Side-chain replacements in a minibinder against a Burkholderiales HD domain-containing protein

The target is an HD domain-containing protein from Burkholderiales: MKLLDAYKLAATLHAGQVDKGGRPYIEHLSRVFIRVLEQGGERDQQIAALLHDAIEDGHTTEDSLLELGVPRTAVELIAVLTRREGQSYSDYIRGVLARDRAALVKRCDLADNLDEERLNVLAPQVSQRLKAKYGGALSILDGLVQDAA

The starting binder is: EKRLIEKYLKIIEKLLERMEVIIEKIKKAPGGDSDDSPKLRKELKKLQKALFKYMRKWFKFSKSLKKDEKKESKDKKKR

Here is the predicted structure of the unmutated complex.
Amino acid sequence: MKLLDAYKLAATLHAGQVDKGGRPYIEHLSRVFIRVLEQGGERDQQIAALLHDAIEDGHTTEDSLLELGVPRTAVELIAVLTRREGQSYSDYIRGVLARDRAALVKRCDLADNLDEERLNVLAPQVSQRLKAKYGGALSILDGLVQDAA
Amino acid sequence: EKRLIEKYLKIIEKLLERMEVIIEKIKKAPGGDSDDSPKLRKELKKLQKALFKYMRKWFKFSKSLKKDEKKESKDKKKR
């Protein structure tokens, strides 16, 4: 699968979707992809960056992505990056931490979510809550803080 | 239209290819300290801005197609 094909698929699956600040969701996915590229991410990690929310947001399935020509290694990364129903956020992040190649993509995702320009357009209480959530997750992925039981 | 959408996608593809080349040049610089690194990083930022410009243009078409689908769906419900 070429990167252009992955871009087209991500934009199609998330068409009309907006982030919490009202921006087209594909802008977030594009910035995450660019960060993954800058961090030396491989092709499957680059594709996973573009598609990492496609299953979680209910637009597709693992089997459908395989049928569309998404490489199995990228689909496996997307699956790891998909929070399962009933899974706590802490358990989700620990599962991502166990897979270094998925963790790279998630760190790039969290870095974009922590972008001050994205946070500053939100209500202060929402911005503060998201900073704490995403900052905590990033610290766990970097091994700086153990999650309290 | 579809022809304009494909034009924007081709531009996006060329931008992605150019960005990848620049990032590889930055990585291959011994010690990461090259006379060209500041120029390459400036070029990378320019390409990123252009990428978002054409992606925004593409999003406008996607949003317009979504509205047309809503109108079509409502008409079918009346049938």

All structures here are computed models of target and binder, and every outcome is a prediction drawn from them, not a measurement.

What do E13D and Q48M do to the starting binder, where E13 rests on target L4 and Q48 on target I34?

Prediction: The design scores about level with the start, which remains the current lead. Its placement is too uncertain to show the new contacts.

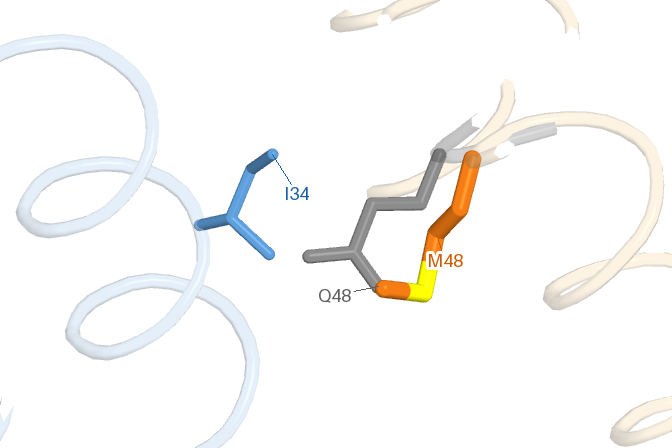
Q48M near target I34, overlaid on the earlier pose, with the old side chain gray, the new orange and target residues blue. Dashes in these pictures mark polar contacts in a single prediction; some don't hold up in repeat predictions, and the text doesn't count them.

How about E13R, F52L and M55I? Binder E13 touches target L4, F52 covers target S30, R31 and I34, and M55 meets target Y7 and S30.

Prediction: Computed affinity hardly moves. No reliable pose emerges to show how the arginine or the branched side chains fit.

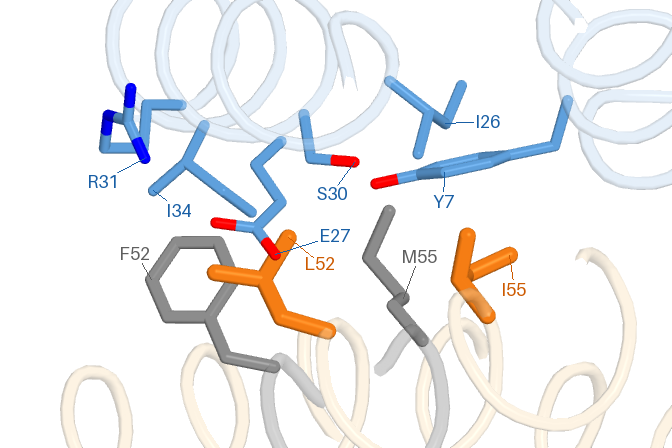
M55I and F52L among target Y7, E27, S30, R31 and I34.

What follows from M19F, R56H and F59Y? M19 touches target I34, R56 pairs with target E27 near the like-charged target R23, and F59 lies on target P24 and I26.

Prediction: Performance in silico is much the same, and the pose is unresolved. Removing the arginine might cancel both an attraction and a repulsion.

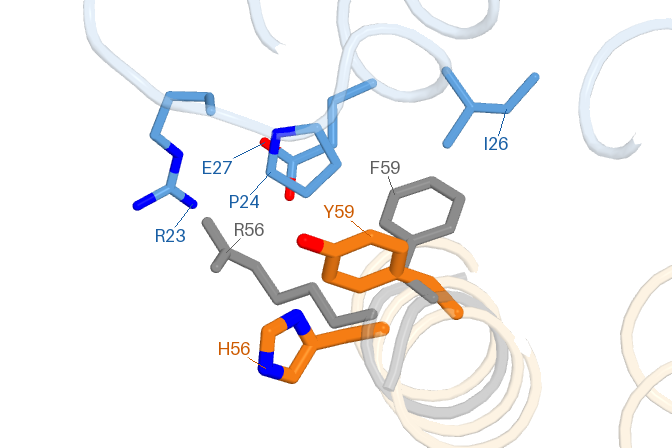
F59Y and R56H on the earlier pose, beside target R23, P24, I26 and E27.

What happens with L9I, I23Q and F59N? L9 contacts target L4 and K8, I23 target L37, and F59 target P24 and I26.

Prediction: The design roughly ties the current lead. Q23 keeps target L37 and hydrogen-bonds to target Q46 and the backbone of target L37 and G41. However, I9 retains only target L4, and N59 just grazes target I26, so lost packing may offset the new bonds.

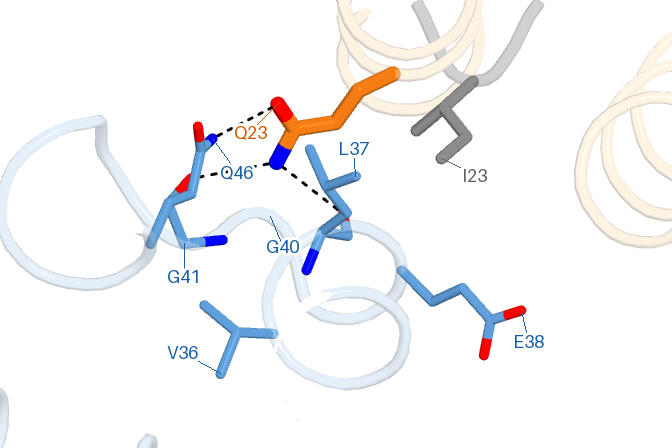
I23Q beside target L37, G41 and Q46.

How do I23V and Q48D fare, where I23 sits against target L37 and Q48 against target I34?

Prediction: Predicted affinity rises sharply, and this becomes the current lead. Both positions keep their partners, while binder L44 gains target E38, and binder F52 and M55 reach target E27. Shorter side chains may let the helices settle better, despite D48 lying near the like charge of target E38. Neither replacement can be credited alone.

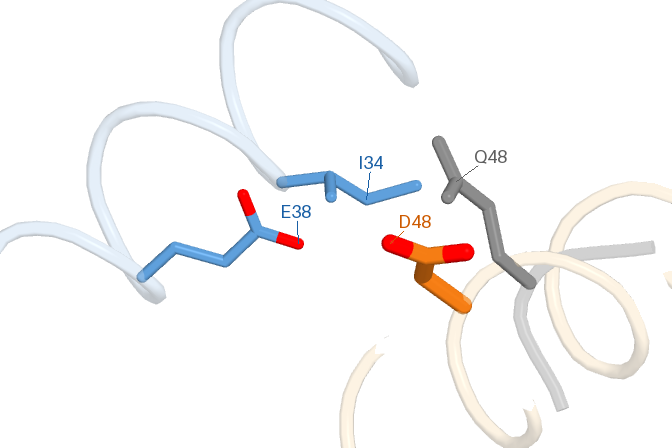
Q48D with target I34 and E38.

With V23 and D48 in place, what do L16R and M55L do? L16 lies against target L3 and F33, and M55 against target Y7, I26 and E27.

Prediction: The design scores far below the current lead and has no dependable pose. Burying a charged arginine in a hydrophobic patch is a plausible cost.

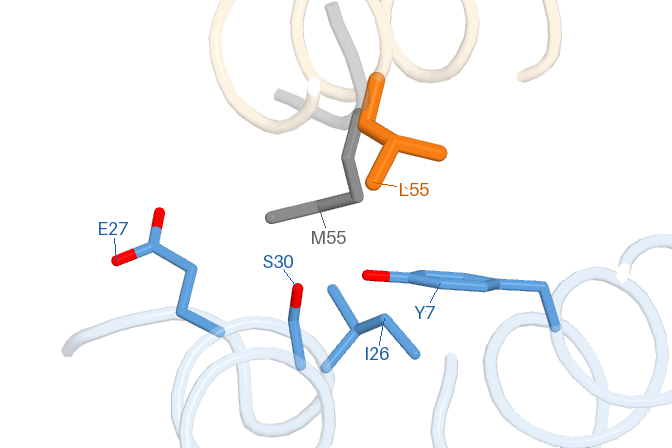
M55L on the earlier pose, near target Y7, I26, E27 and S30.

What about A29L, L51I and R56I? Binder loop residue A29 has no stable partner, L51 touches target I34, and R56 forms a salt bridge with target E27.

Prediction: The modelled interface deteriorates greatly. L29 stays free, I51 meets target Y7, and I56 only brushes target E27. The lost bridge may contribute, as may binder M55 leaving target I26 and E27.

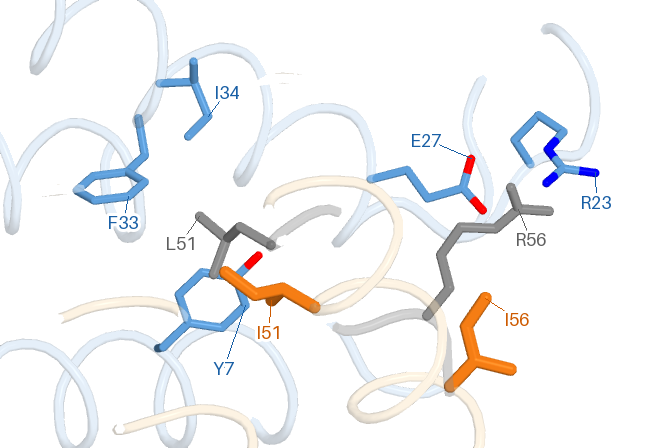
R56I and L51I with target Y7, R23, E27 and I34.

What comes of V23K and K66Y, given that V23 rests on target L37 and K66 scarcely reaches target T12?

Prediction: Predicted affinity falls steeply. The pose is uncertain, but a lysine charge may be a poor match for the surface around target L37, which accepts neutral isoleucine, glutamine and valine at this position.

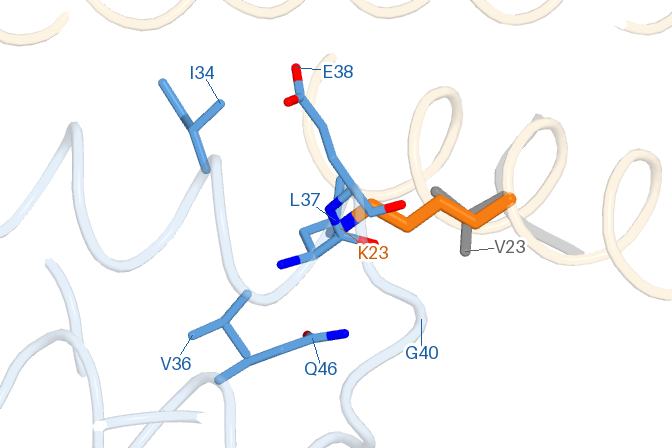
V23K on the earlier pose, near target I34, L37 and E38.

How do L16M and E20Y perform? L16 nestles against target L3 and F33, while E20 pairs with target R43.

Prediction: The design heavily underperforms in silico and cannot be placed reliably. Flexible methionine may fit less snugly than leucine, or tyrosine may be too bulky.

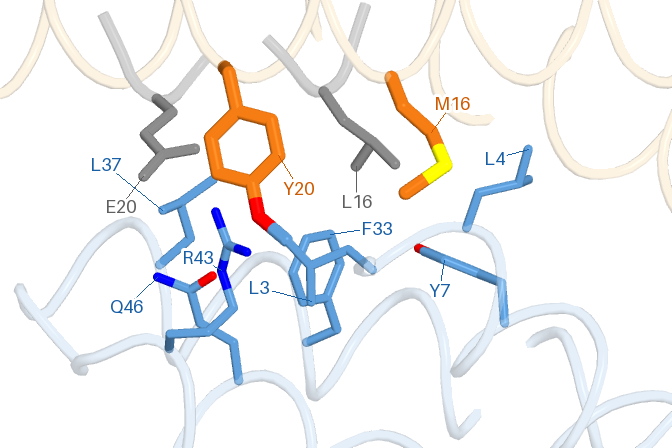
L16M and E20Y among target L3, F33, L37 and R43.

What is the effect of K27R and R56A? K27 touches target G40 and hydrogen-bonds to its backbone, and R56 bridges to target E27.

Prediction: This pair scores far below the current lead. R27 preserves the lysine's contacts, but the binder shifts, A56 has no lasting partner, and binder M55 loses target E27. That suggests R56A is the costlier replacement.

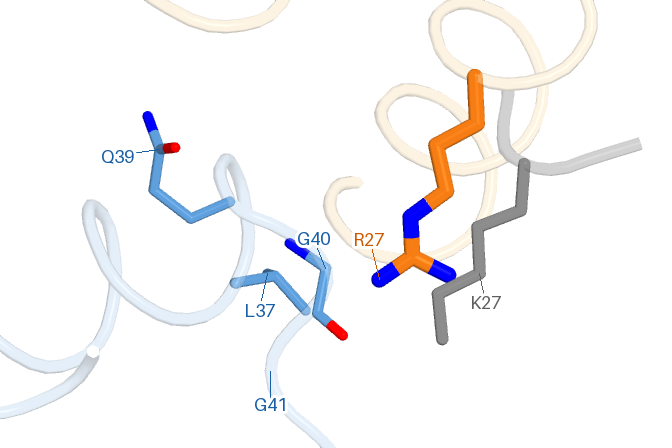
K27R beside target L37, Q39, G40 and G41.

And K27Y, K45A and F59D? K27 holds the target G40 backbone, K45 pairs with target E38, and F59 covers target A11, A15, P24 and I26.

Prediction: Computed affinity falls a long way, with no trustworthy pose. Aspartate probably suits that nonpolar patch badly, and both lysine interactions are presumably lost too.

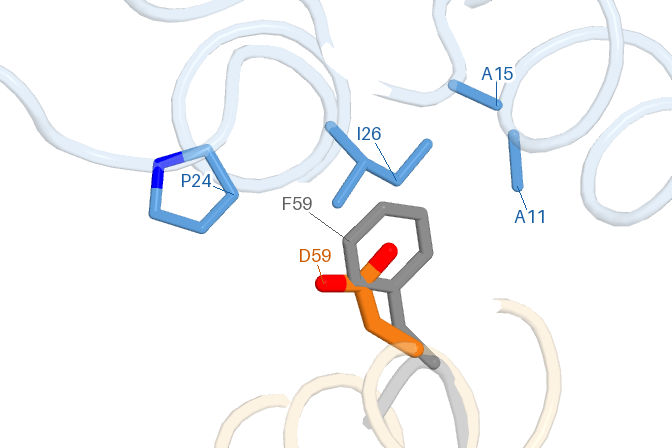
F59D facing target A11, A15, P24 and I26.

What changes with L9N and L16I, where L9 lies on target L4 and K8, and L16 on target L3 and F33?

Prediction: The design underperforms in silico by a wide margin. Its contacts are unresolved, though another loss involving binder position 16 hints that leucine's shape matters there.

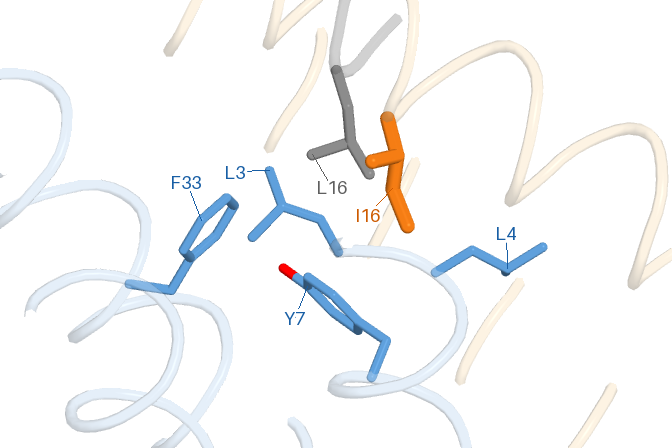
L16I among target L3, L4, Y7 and F33.

What do L9E, I12M and K27R bring? L9 touches target L4 and K8, I12 target L4, and K27 the target G40 backbone.

Prediction: The modelled interface improves, making this the current lead. In a shifted pose, E9 forms a salt bridge with target K8, M12 keeps target L4, and R27 lies on target E38 and G40 without the backbone bond. Binder L16 also gains target L4, and binder M19 target I34. The charge pair and added packing probably help, although no replacement is tested alone.

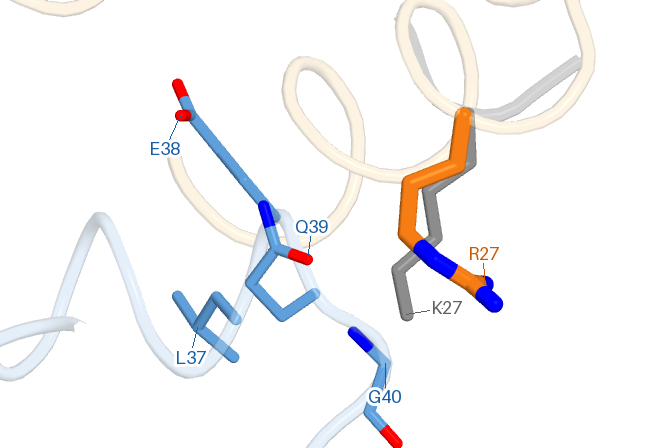
K27R near target E38 and G40, with the old binder overlaid on the new pose.

With E9, M12 and R27 carried forward, how do E9D and L44R fare? E9 pairs with target K8, and L44 skims target I34 and E38.

Prediction: Predicted affinity falls sharply. D9 keeps the bridge and R44 adds one to target E38, but binder R41 loses its own to that residue. The shifted pose also puts binder R56 near target R23, so the rearrangement may cost more than the new pair supplies.

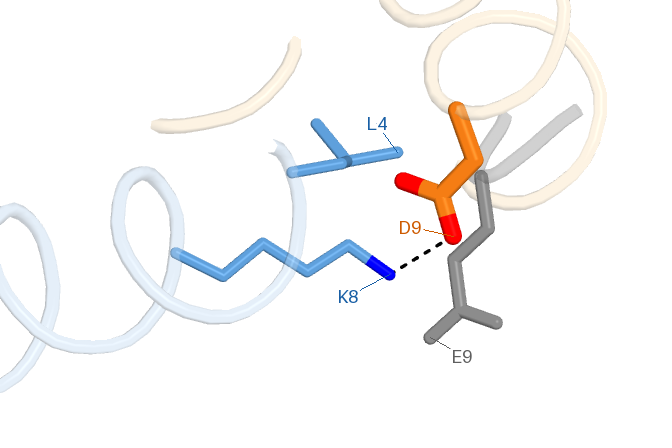
E9D beside target L4 and K8.

What about G32T, L51I and M55V? Binder G32 sits in a loop without a steady partner, L51 touches target Y7, and M55 spans target Y7 and A11.

Prediction: The design scores below the current lead. T32 stays unengaged, and I51 and V55 both meet target Y7. The contact with target A11 disappears, perhaps because valine lacks methionine's reach.

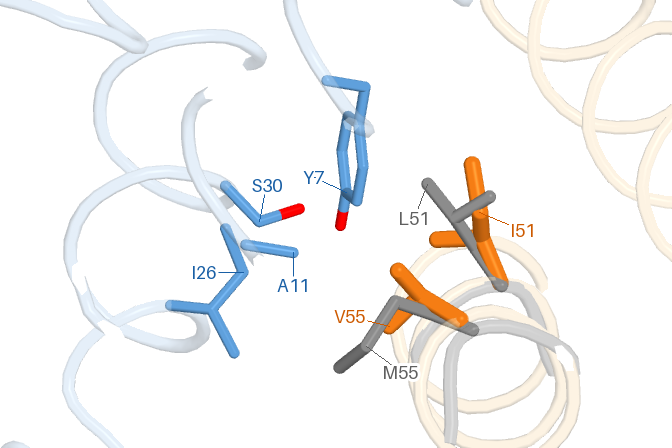
M55V and L51I with target Y7, A11, I26 and S30.

Where do E13Q and L15I leave the design? Binder E13 forms a salt bridge with target K2, while binder L15 has no regular partner on the target.

Prediction: Computed affinity is essentially unchanged, and the current lead stands. The binder shifts, Q13 only skims target L4, and I15 stays clear of the target. The bridge to target K2 therefore seems dispensable, as charge pairs exposed to water often are.

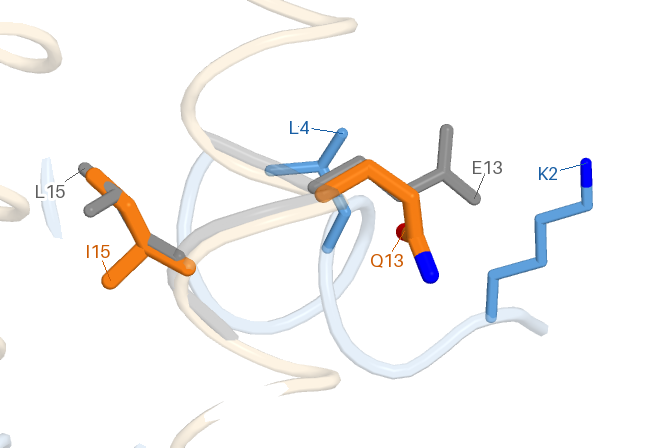
E13Q and L15I with target K2 and L4.

What if A29L and L51I come as a pair? Binder A29 makes no persistent contact, and L51 leans on target Y7.

Prediction: The modelled interface deteriorates severely. L29 remains free and I51 keeps target Y7, so the local contacts do not explain it. The binder does move, taking its F52 off target P24 and I26.

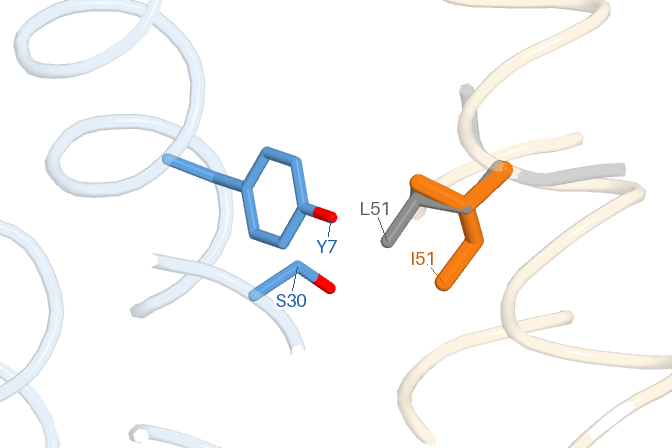
L51I near target Y7 and S30.

How do L51I and F52I perform together? L51 rests on target Y7, and F52 spreads over target P24, I26 and E27.

Prediction: The design underperforms the current lead in silico. In the altered pose I51 still meets target Y7, while I52 keeps target I26 and E27 but trades target P24 for S30. Isoleucine is shorter than phenylalanine and branches next to the backbone, so two in a row may fit this helix and surface less well.

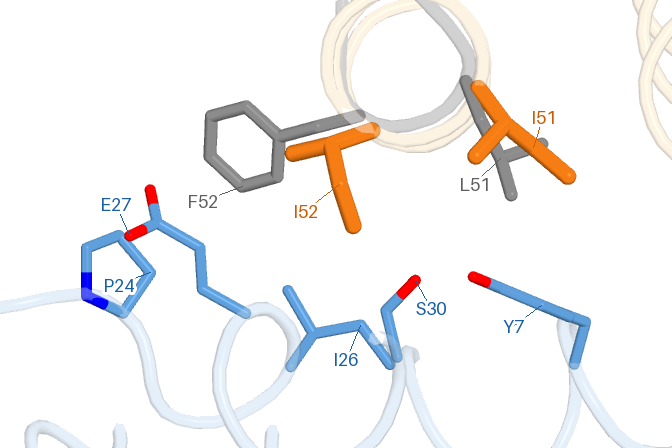
F52I and L51I among target Y7, P24, I26, E27 and S30.

What results from E6R and E20I? Binder E6 has no lasting target contact, while E20 lies on target L3 and L37 and pairs with target R43.

Prediction: The design scores on a par with the current lead and is not carried forward. The pose moves, R6 remains unengaged, and I20 touches only target L37. Either the bridge to target R43 contributes little, or nonpolar packing makes up for its loss.

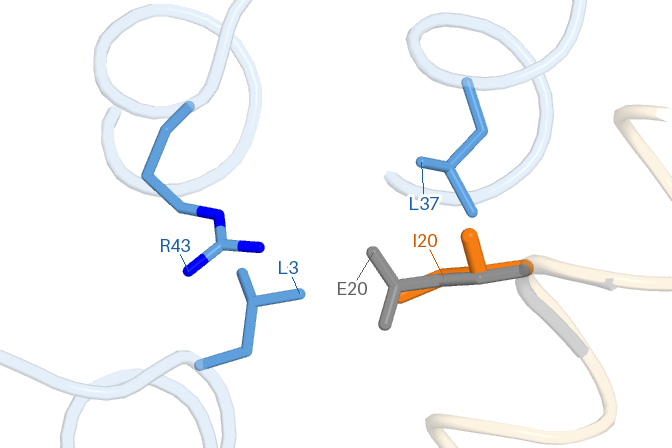
E20I beside target L3, L37 and R43.

The best design overall carries L9E, I12M, I23V, K27R and Q48D. It far outperforms the start in silico, and its interface is modelled with confidence. Its sequence is: EKRLIEKYEKIMEKLLERMEVIVEKIRKAPGGDSDDSPKLRKELKKLDKALFKYMRKWFKFSKSLKKDEKKESKDKKKR

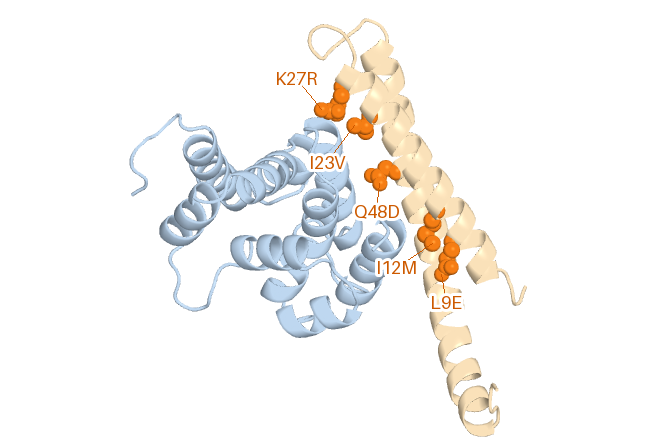
The whole final complex, with the target pale blue, the binder pale orange and the side chains that differ from the start as orange spheres.

What does this target want from a binder?

The predictions favor two helices presenting a closely fitted, mostly nonpolar face. On the first, binder M12 and L16 cover the target patch of L3, L4 and F33, M19 meets target I34, and a small, neutral V23 sits on target L37. On the second, binder L51 and M55 lie on target Y7, while aromatic F52 covers target P24 and I26, W58 target K8, and F59 target T12 and A15.

Around that core, they favor a short polar D48 that hydrogen-bonds to target S30, a glutamate at binder position 9 for target K8, and arginines at binder positions 27 and 41 beside target E38. The salt bridges to target K2 and R43 appear less important.

The predictions argue against charges at binder positions 16, 23 and 59, any of the tested substitutes for binder L16, and isoleucine or valine at binder positions 51, 52 and 55 of the best design. Designs with a nonpolar residue in place of binder R56, leucine at binder loop position 29, or E9D together with L44R also score poorly. Because the replacements all come in groups, each of these preferences remains an inference.